# Shaping a nanobody against a Knr4/Smi1-like domain

This site on a Knr4/Smi1-like domain-containing protein from Flavobacteriales asks a binder to handle charged and nonpolar groups side by side. A helical stretch mixes acidic and basic side chains with leucine and isoleucine, while nearby loops offer methionines and exposed backbone. Covering the nonpolar surface risks burying polar groups that then need partners. All structures and binding outcomes here are computer predictions, not measurements.

Target sequence: MNNFILTEQVVTTLDVSNLEFEIGITLPEKYKEHILRFNGGCPDEKDCFKGKVIAHFYPIKYGKSPLEKTYDRIKDLLPNKFLNFAYDGGGNPFCFNLNDGINYGKIYYCPMDMGEVEPEFLANSFEEFMNGLTEDCDY

Starting nanobody: QVQLQESGGGLVQAGGSLRLSCAASGSSIRFYAMGWYRQAPGKQRELVAVIGVRDIDYADSVKGRFTISRDNAKNTVYLQMDSLRPEDTAVYYCNAENLAIIGFEYWGQGTQVTVSS

A model of the two together, with the target as the first chain:
């Protein structure tokens, strides 16, 4: 199990449901289970996936950069129904594809540095993503 | 990293106009909320105008007189200042705030605007 540090105040199932209502998108179940345990924060030891460092998860309701506010700011730069759930040190989000169908819940890296956003496929689900985190990104 | 360079400041008579430019390098401004702030001697830096992806906001003291705009192709943000008043005298700073991380921002060096009576 991955531990998280520097988390925000704990949230309730109602808070998660309010988020889904506000953004008009149903979240993956394993991601909602994660939020109820760890609101935001950063991975304690295993913070690397396919060469990308996960600096922080967006918290909901609380914190300086909550998911509700940041999604509203960047959604038009992302493909339709891509939702930012974490970011690296440069502000490049990790996103779910939450369109209905076979791609629902797949995870992409969406760099926001130069040019157009070109999503890079990472994982088939949040569970696969979390289980695939490693301790080292140097290579 | 983003580097910001302001230009277009100077001395102007009350009622006149100036256009400030902020040229950015190191990253595309399309991924930032771009803003203008100003600081008069002995006062705190204050927001003048900010432009995000869709949203534009102005300080009440400049509404109707100032217009912020951006040209993503030129990687430049502008502040058109009309109907200038002596109270607008300040150093004007360009600011870039990362859209994905609130508070992750860069600042220019500033350009002096002086409005004489």
């Amino acid at each position: 199990m991955n531990n998280f540090i520097l988390t925000e105040q704990v949230v309730t199932t109602l808070d998660v449901s309010n988020l889904e209502f506000e953004i008009g998108i149903t979240l993956p179940e394993k991601y909602k289970e994660h939020i109820l345990r760890f609101n935001g924060g950063c991975p304690d030891e295993k913070d690397c996936f396919k060469g990308k460092v996960i600096a922080h998860f967006y918290p909901i309701k609380y914190g300086k950069s909550p998911l509700e506010k940041t999604y509203d700011r960047i959604k038009d730069l992302l493909p339709n129904k891509f939702l930012n759930f974490a970011y690296d040190g440069g502000g490049n989000p990790f996103c779910f594809n939450l369109n209905d169908g076979i791609n629902y819940g797949k995870i992409y890296y969406c760099p926001m540095d130069m040019g157009e956003v070109e999503p890079e496929f990472l994982a088939n689900s949040f569970e696969e993503f979390m289980n695939g985190l490693t301790e080292d990104c140097d290579y | 990293q983003v580097q910001l360079q302001e230009s277009g400041g100077g001395l102007v008579q009350a009622g006149g106009s100036l256009r400030l430019s902020c040229a950015a390098s190191g990253s595309s401004i399309r991924f930032y909320a771009m803003g203008w702030y100003r600081q008069a001697p002995g006062k705190q830096r204050e927001l003048v105008a900010v432009i995000g992806v869709r949203d534009i906001d102005y300080a009440d003291s400049v509404k109707g007189r100032f217009t912020i705009s951006r040209d993503n192709a030129k990687n430049t943000v502008y502040l058109q200042m009309d109907s200038l008043r002596p109270e607008d005298t300040a150093v004007y700073y360009c600011n870039a705030e990362n859209l994905a991380i609130i508070g992750f921002e860069y600042w220019g060096q500033g350009t002096q605007v002086t409005v004489s009576s």

All three binding loops of the nanobody meet the site. In CDR1, F31 lies against the target loop from M112 to V117. In CDR2, R54 pairs with target D76, and CDR3 gathers around target R73. Below, residues belong to the binder unless marked as the target's.

## 1. F31Y

The first mutant carries F31Y, and the predicted outcome is essentially no change in binding. Tyrosine keeps the phenylalanine's packing against target M112, D113, M114 and V117, reaches target L77, and hydrogen bonds to the backbone of target G115 and V117. Elsewhere, R54 stops packing against target D76. The new bonds may only repay the cost of taking the hydroxyl out of water. F31 stays.

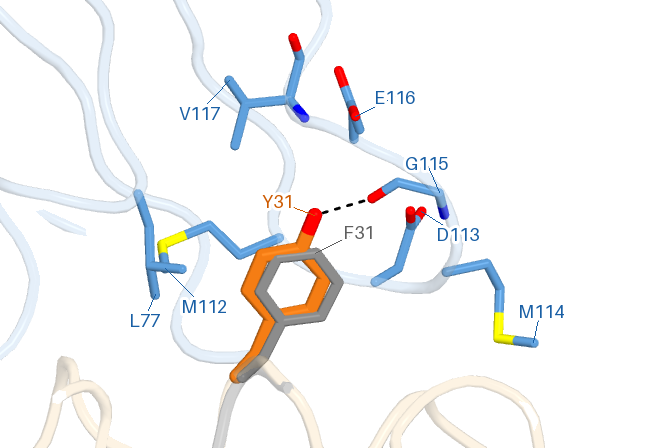
F31Y beside target L77 and M112 to V117, with the old side chain gray, the new one orange and target residues blue. Only one of the repeated predictions is pictured each time, with dashes for its possible hydrogen bonds; the text counts only contacts that most of the models share.

## 2. F31R, G103W and F104T

With F31R, G103W and F104T applied, binding is expected to fall sharply. Beforehand, G103 in CDR3 grazes target K64 and F104 rests on target G90. The mutant cannot be placed reliably, so its contacts are unknown. Losing two phenyl rings or crowding a glycine position could each do harm.

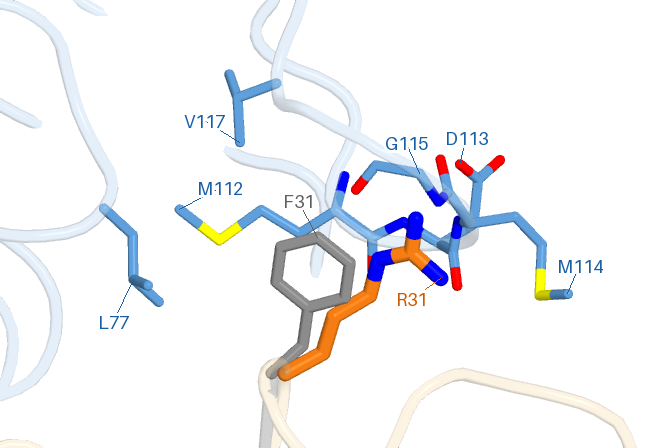
F31R laid onto the earlier design's pose, near target L77, M112, D113, M114 and V117.

## 3. F31L, R54M and I101P

Placed in the starting design, F31L, R54M and I101P shift predicted binding strongly for the worse. No trustworthy complex emerges. Methionine cannot keep the salt bridge to target D76, and proline may distort CDR3 where I101 meets target Y87 and G91, but neither effect can be separated from losing the F31 ring.

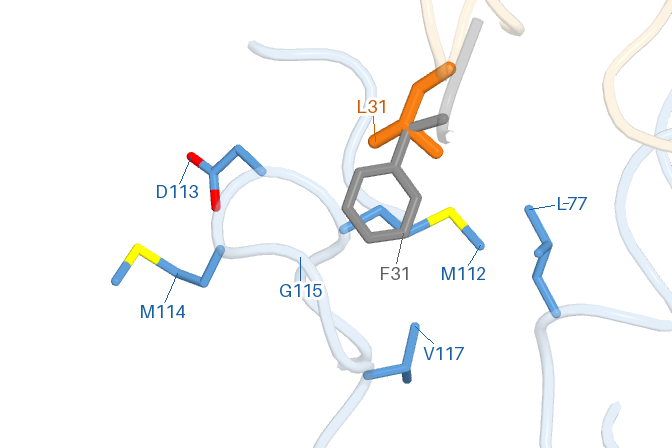
F31L with target L77, M112, D113, M114 and V117.

## 4. S28N, A100S and I101F

Weaker binding is computed for S28N, A100S and I101F. Position 28 stays at the fringe of the interface. S100 keeps the backbone hydrogen bond to target Y58, adding packing against target I74 and a bond to the backbone of target G91. F101 meets target Y87 and G91 as isoleucine does, and F31 gains target L77. These contacts do not explain the decline.

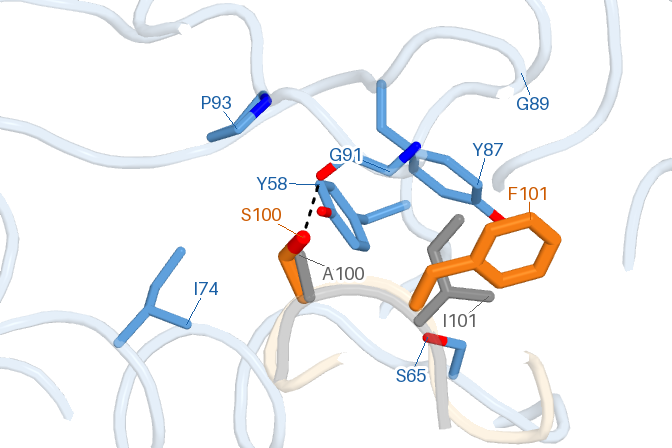
A100S and I101F among target Y58, I74, Y87, G91 and P93.

## 5. S28N, L99Y and I102Y

The prediction for S28N, L99Y and I102Y is a large loss of binding. In the starting CDR3, L99 lies against target R73, and I102 fits among target S65, K69, T70 and R73. Tyrosines may be too bulky for these places, although the mutant yields no dependable structure to check.

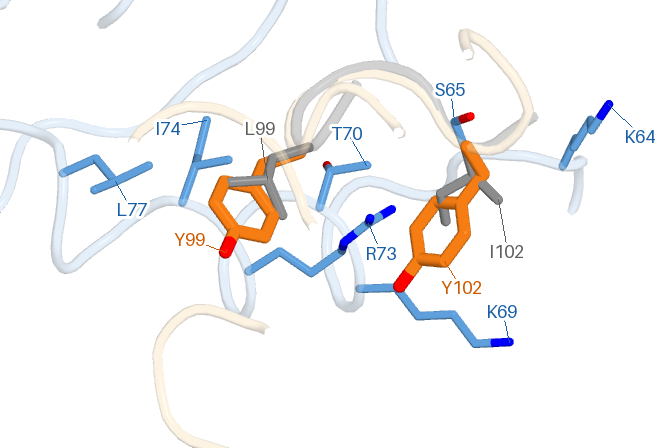
I102Y and L99Y near target S65, K69, T70 and R73.

## 6. R54K, N98Y and L99D

The binder receives R54K, N98Y and L99D, and predicted binding declines steeply. The original N98 and L99 both hydrogen bond to target R73 through their backbones; how the mutant sits is uncertain. Aspartate might seem a natural partner for that arginine, but it gives up leucine's nonpolar surface, one possible cause among three mutations.

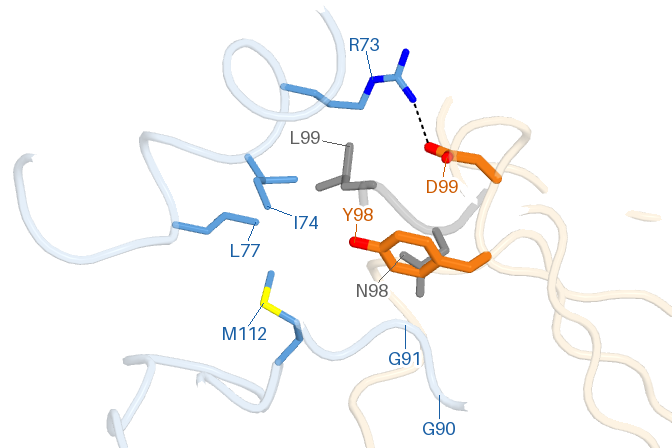
N98Y and L99D with target R73, I74, G90 and M112.

## 7. G26A, F31Y and L99D

With G26A, F31Y and L99D in place, modelled binding is greatly reduced, and no credible binding geometry is found. G26 originally just brushes target M114. Since F31Y alone is neutral and L99D also appears in mutant 6, suspicion falls on losing leucine's contact with target R73, though G26A is not cleared. The starting sequence remains the best design so far.

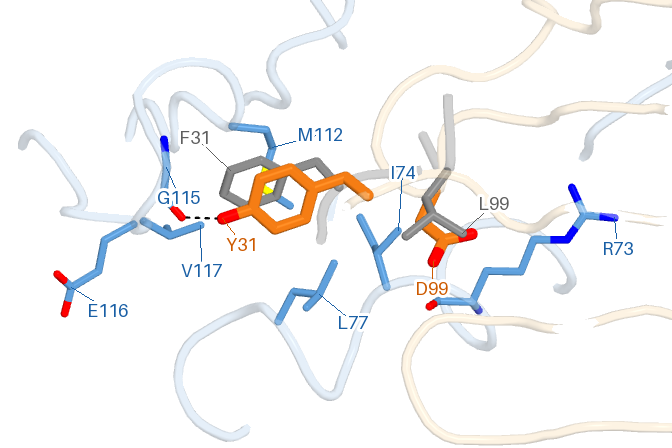
F31Y and L99D near target R73, L77, M112 and V117.

## 8. V53S, I101V and F104L

Introduced together, V53S, I101V and F104L shift predicted binding favorably. In CDR2, position 53 trades packing against target L77 for a hydrogen bond to the backbone of target R73. The smaller V101 still meets target Y87 and G91. L104 only skims target G89 to G91, where phenylalanine rested on G90, and R54 loses its packing against target D76.

The new bond or an easier fit for smaller side chains could account for the gain, but no mutation is isolated. All three are carried forward in the best design so far.

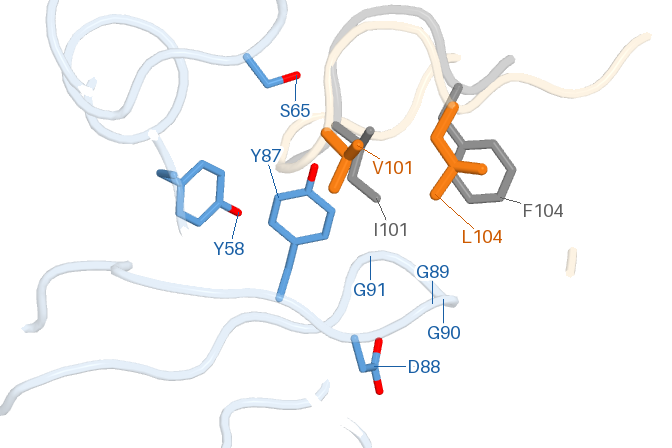
I101V and F104L beside target Y58, S65 and Y87 to G91.

## 9. R30S, F31I and I102V

Much weaker binding is computed for R30S, F31I and I102V. S30 loses arginine's salt bridge to target E116 and its bond to the backbone of target G115. I31 holds target M112 and D113 but releases M114 and V117. V102 keeps target S65 and K69 and gains K64, while losing T70 and R73. V101 also slips off target G91. Shorter side chains appear to thin the interface in two loops at once.

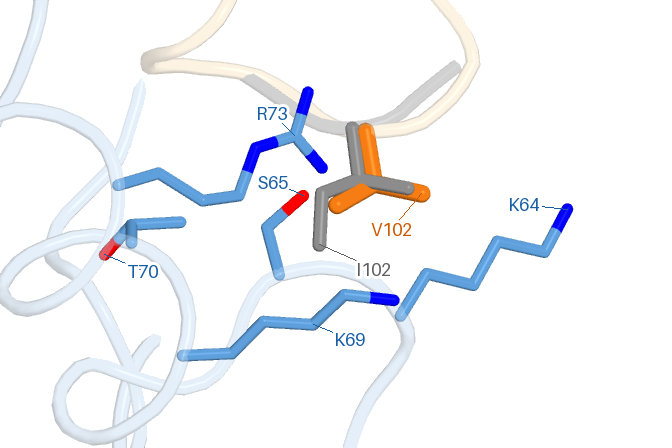
I102V among target K64, S65, K69, T70 and R73.

## 10. F31H, L99Y and I102W

For F31H, L99Y and I102W, the predicted result is a large loss. The mutant has no reliable placement. As in mutant 5, aromatics replace both aliphatic side chains that touch target R73, suggesting crowding, though the more polar histidine may also be a poor match for target M112 and V117.

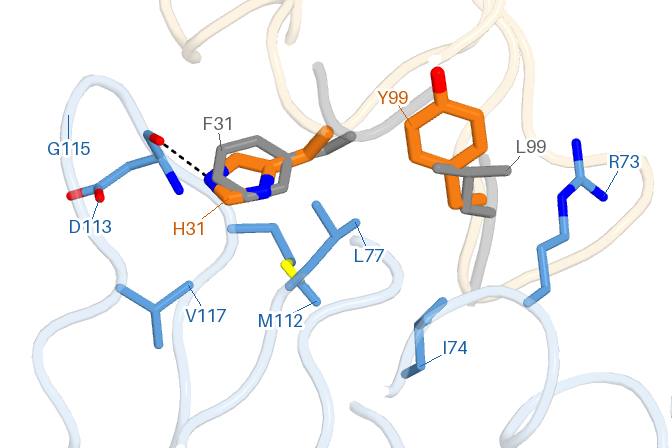
F31H and L99Y with target R73, L77, M112 and V117.

## 11. F31Y

F31Y is now made in the best design so far, and predicted binding is about unchanged. Tyrosine again reaches target L77 and bonds to the backbone of target G115 and V117. It loses packing against target M114, which S28 picks up, while R30 loses its own bond to target G115. Contacts seem largely to be redistributed, and F31 is kept.

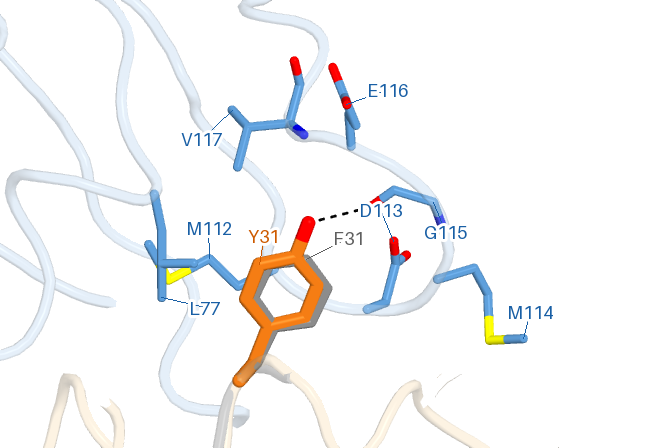
F31Y against target L77 and the loop from M112 to V117.

## 12. S53P

With S53P applied, binding is expected to hold steady. Proline gives up the hydrogen bond to the backbone of target R73 and makes only glancing contact, while S27 gains packing against target D113. The serine's bond therefore looks dispensable, which cautions against crediting it for mutant 8. S53 stays.

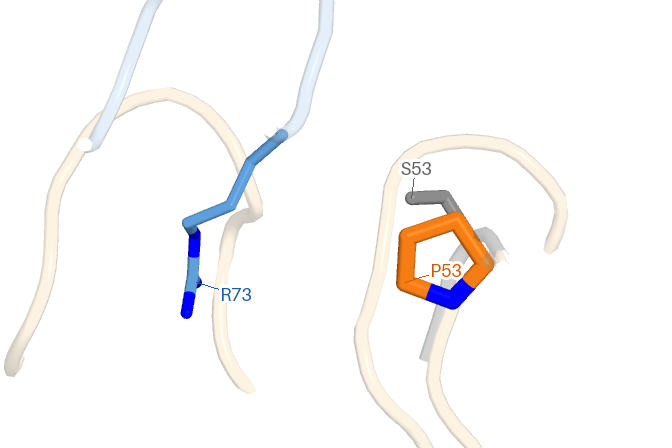
S53P next to target R73.

## 13. F31W

F31W, placed in the best design so far, shifts predicted binding unfavorably. The larger ring keeps target M112 and V117 and reaches L77 and L78, but leaves D113 and M114. S27 also loses its bond to the backbone of target D113, and I102 its packing against target R73. Accommodating tryptophan may nudge the wider interface out of place.

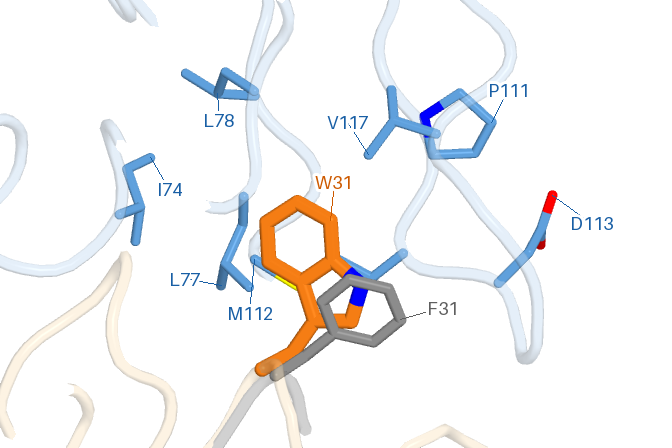
F31W among target L77, L78, M112, D113 and V117.

## 14. R54K

Essentially unaltered binding is computed for R54K. In the best design so far, R54 forms salt bridges with target D72 and D76 and bonds to the backbone of D72. Lysine keeps both interactions with target D72, loses D76 and sits near the like charge of target K75. Elsewhere, S27 gains packing against target D113 and L99 loses it against target R73. A cation reaching target D72 may be sufficient. R54 is retained.

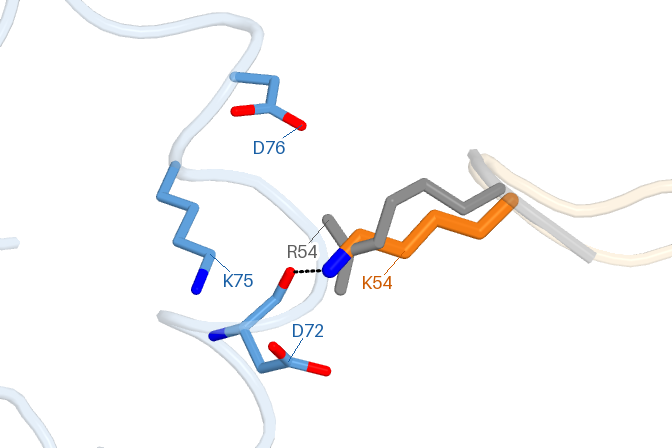
R54K with target D72, K75 and D76.

## 15. A100Q

The prediction for A100Q is a large loss of binding. Alanine nestles against target I74 while its backbone bonds to target Y58; with glutamine, no convincing complex forms. Because this mutation stands alone, it suggests a tight space with little room for a long polar side chain. The milder decline of mutant 4, which includes serine here, is compatible with that reading.

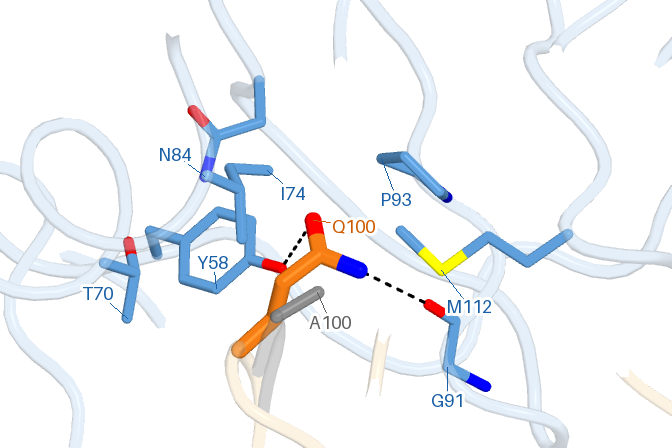
A100Q near target Y58, T70, I74, G91 and P93.

## 16. F31T

The binder receives F31T, and predicted binding declines. Threonine touches target L77 and M112 and hydrogen bonds to the latter's backbone, but loses target D113, M114 and V117. A polar bond apparently cannot replace the ring's broad coverage of this loop.

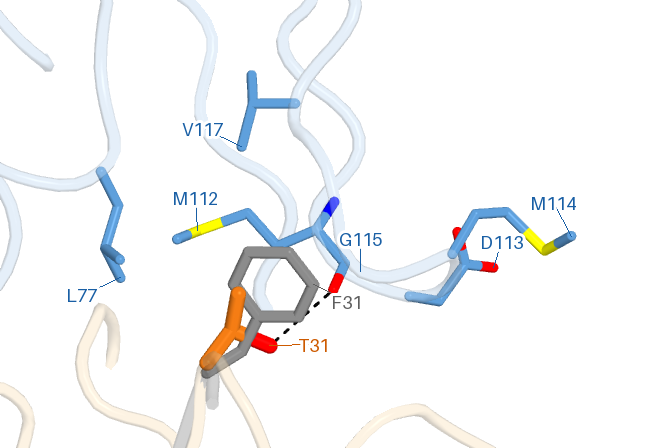
F31T beside target L77, M112, D113, M114 and V117.

## 17. N98K

With N98K applied, predicted binding is enhanced. This CDR3 position keeps its backbone bond to target R73, and lysine adds hydrogen bonds to the backbone of target G90 and M112, along with packing against M112. Its long, flexible chain plausibly carries an amino group to carbonyls that asparagine cannot reach. The mutation is kept.

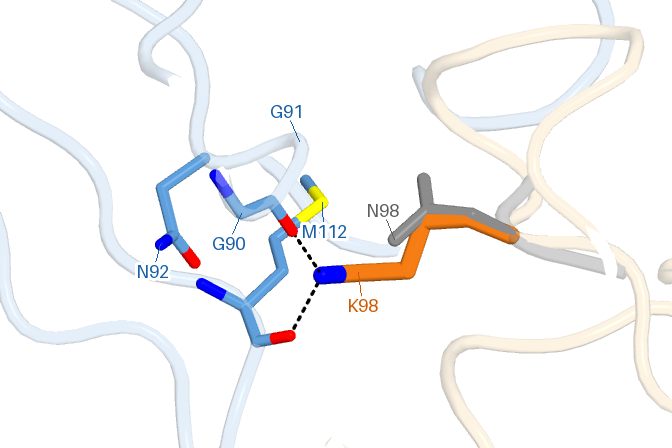
N98K with target G90, G91, N92 and M112.

## The resulting design

The best design overall is mutant 17, which carries V53S, N98K, I101V and F104L. It is predicted to bind far better than the starting nanobody, and its interface is modelled with confidence.

Final sequence: QVQLQESGGGLVQAGGSLRLSCAASGSSIRFYAMGWYRQAPGKQRELVAVIGSRDIDYADSVKGRFTISRDNAKNTVYLQMDSLRPEDTAVYYCNAEKLAVIGLEYWGQGTQVTVSS

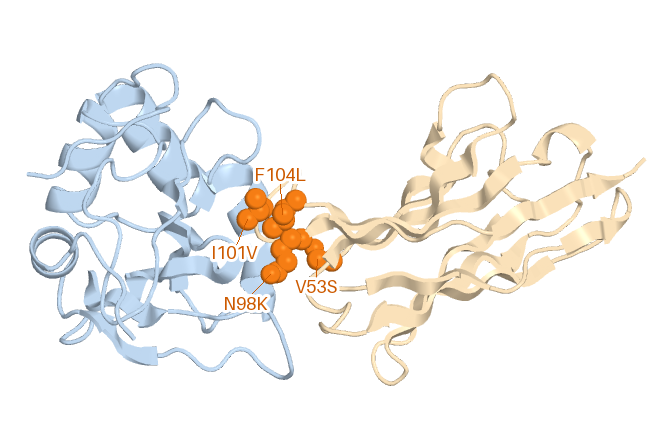
The whole final complex, with the target pale blue, the binder pale orange and side chains that differ from the start as orange spheres.

## What this target wants from a binder

The predictions favor a CDR3 that fits closely around target R73, with a salt bridge from E97, backbone hydrogen bonds from positions 98 and 99, and aliphatic packing from L99 and I102. Lysine at 98, reaching the backbone of target G90 and M112, is the only improvement traced to a single mutation. Position 100 is best left as alanine. S53, V101 and L104 are favored as a set, though proline does about as well at 53.

In CDR1, the predictions favor phenylalanine or tyrosine at 31 to cover the target loop from M112 to V117; tryptophan and threonine both fare worse. R30 pairs with target E116 and seems worth keeping, although it is never changed alone. In CDR2, either arginine or lysine at 54 suits target D72.

The clearest thing to avoid is glutamine at 100. Aromatics at 99 and 102, aspartate at 99 and proline at 101 are also suspect, but appear only alongside other mutations. Extra contacts alone do not guarantee better predicted binding: the models favor side chains that fit the available space and leave neighboring interactions intact.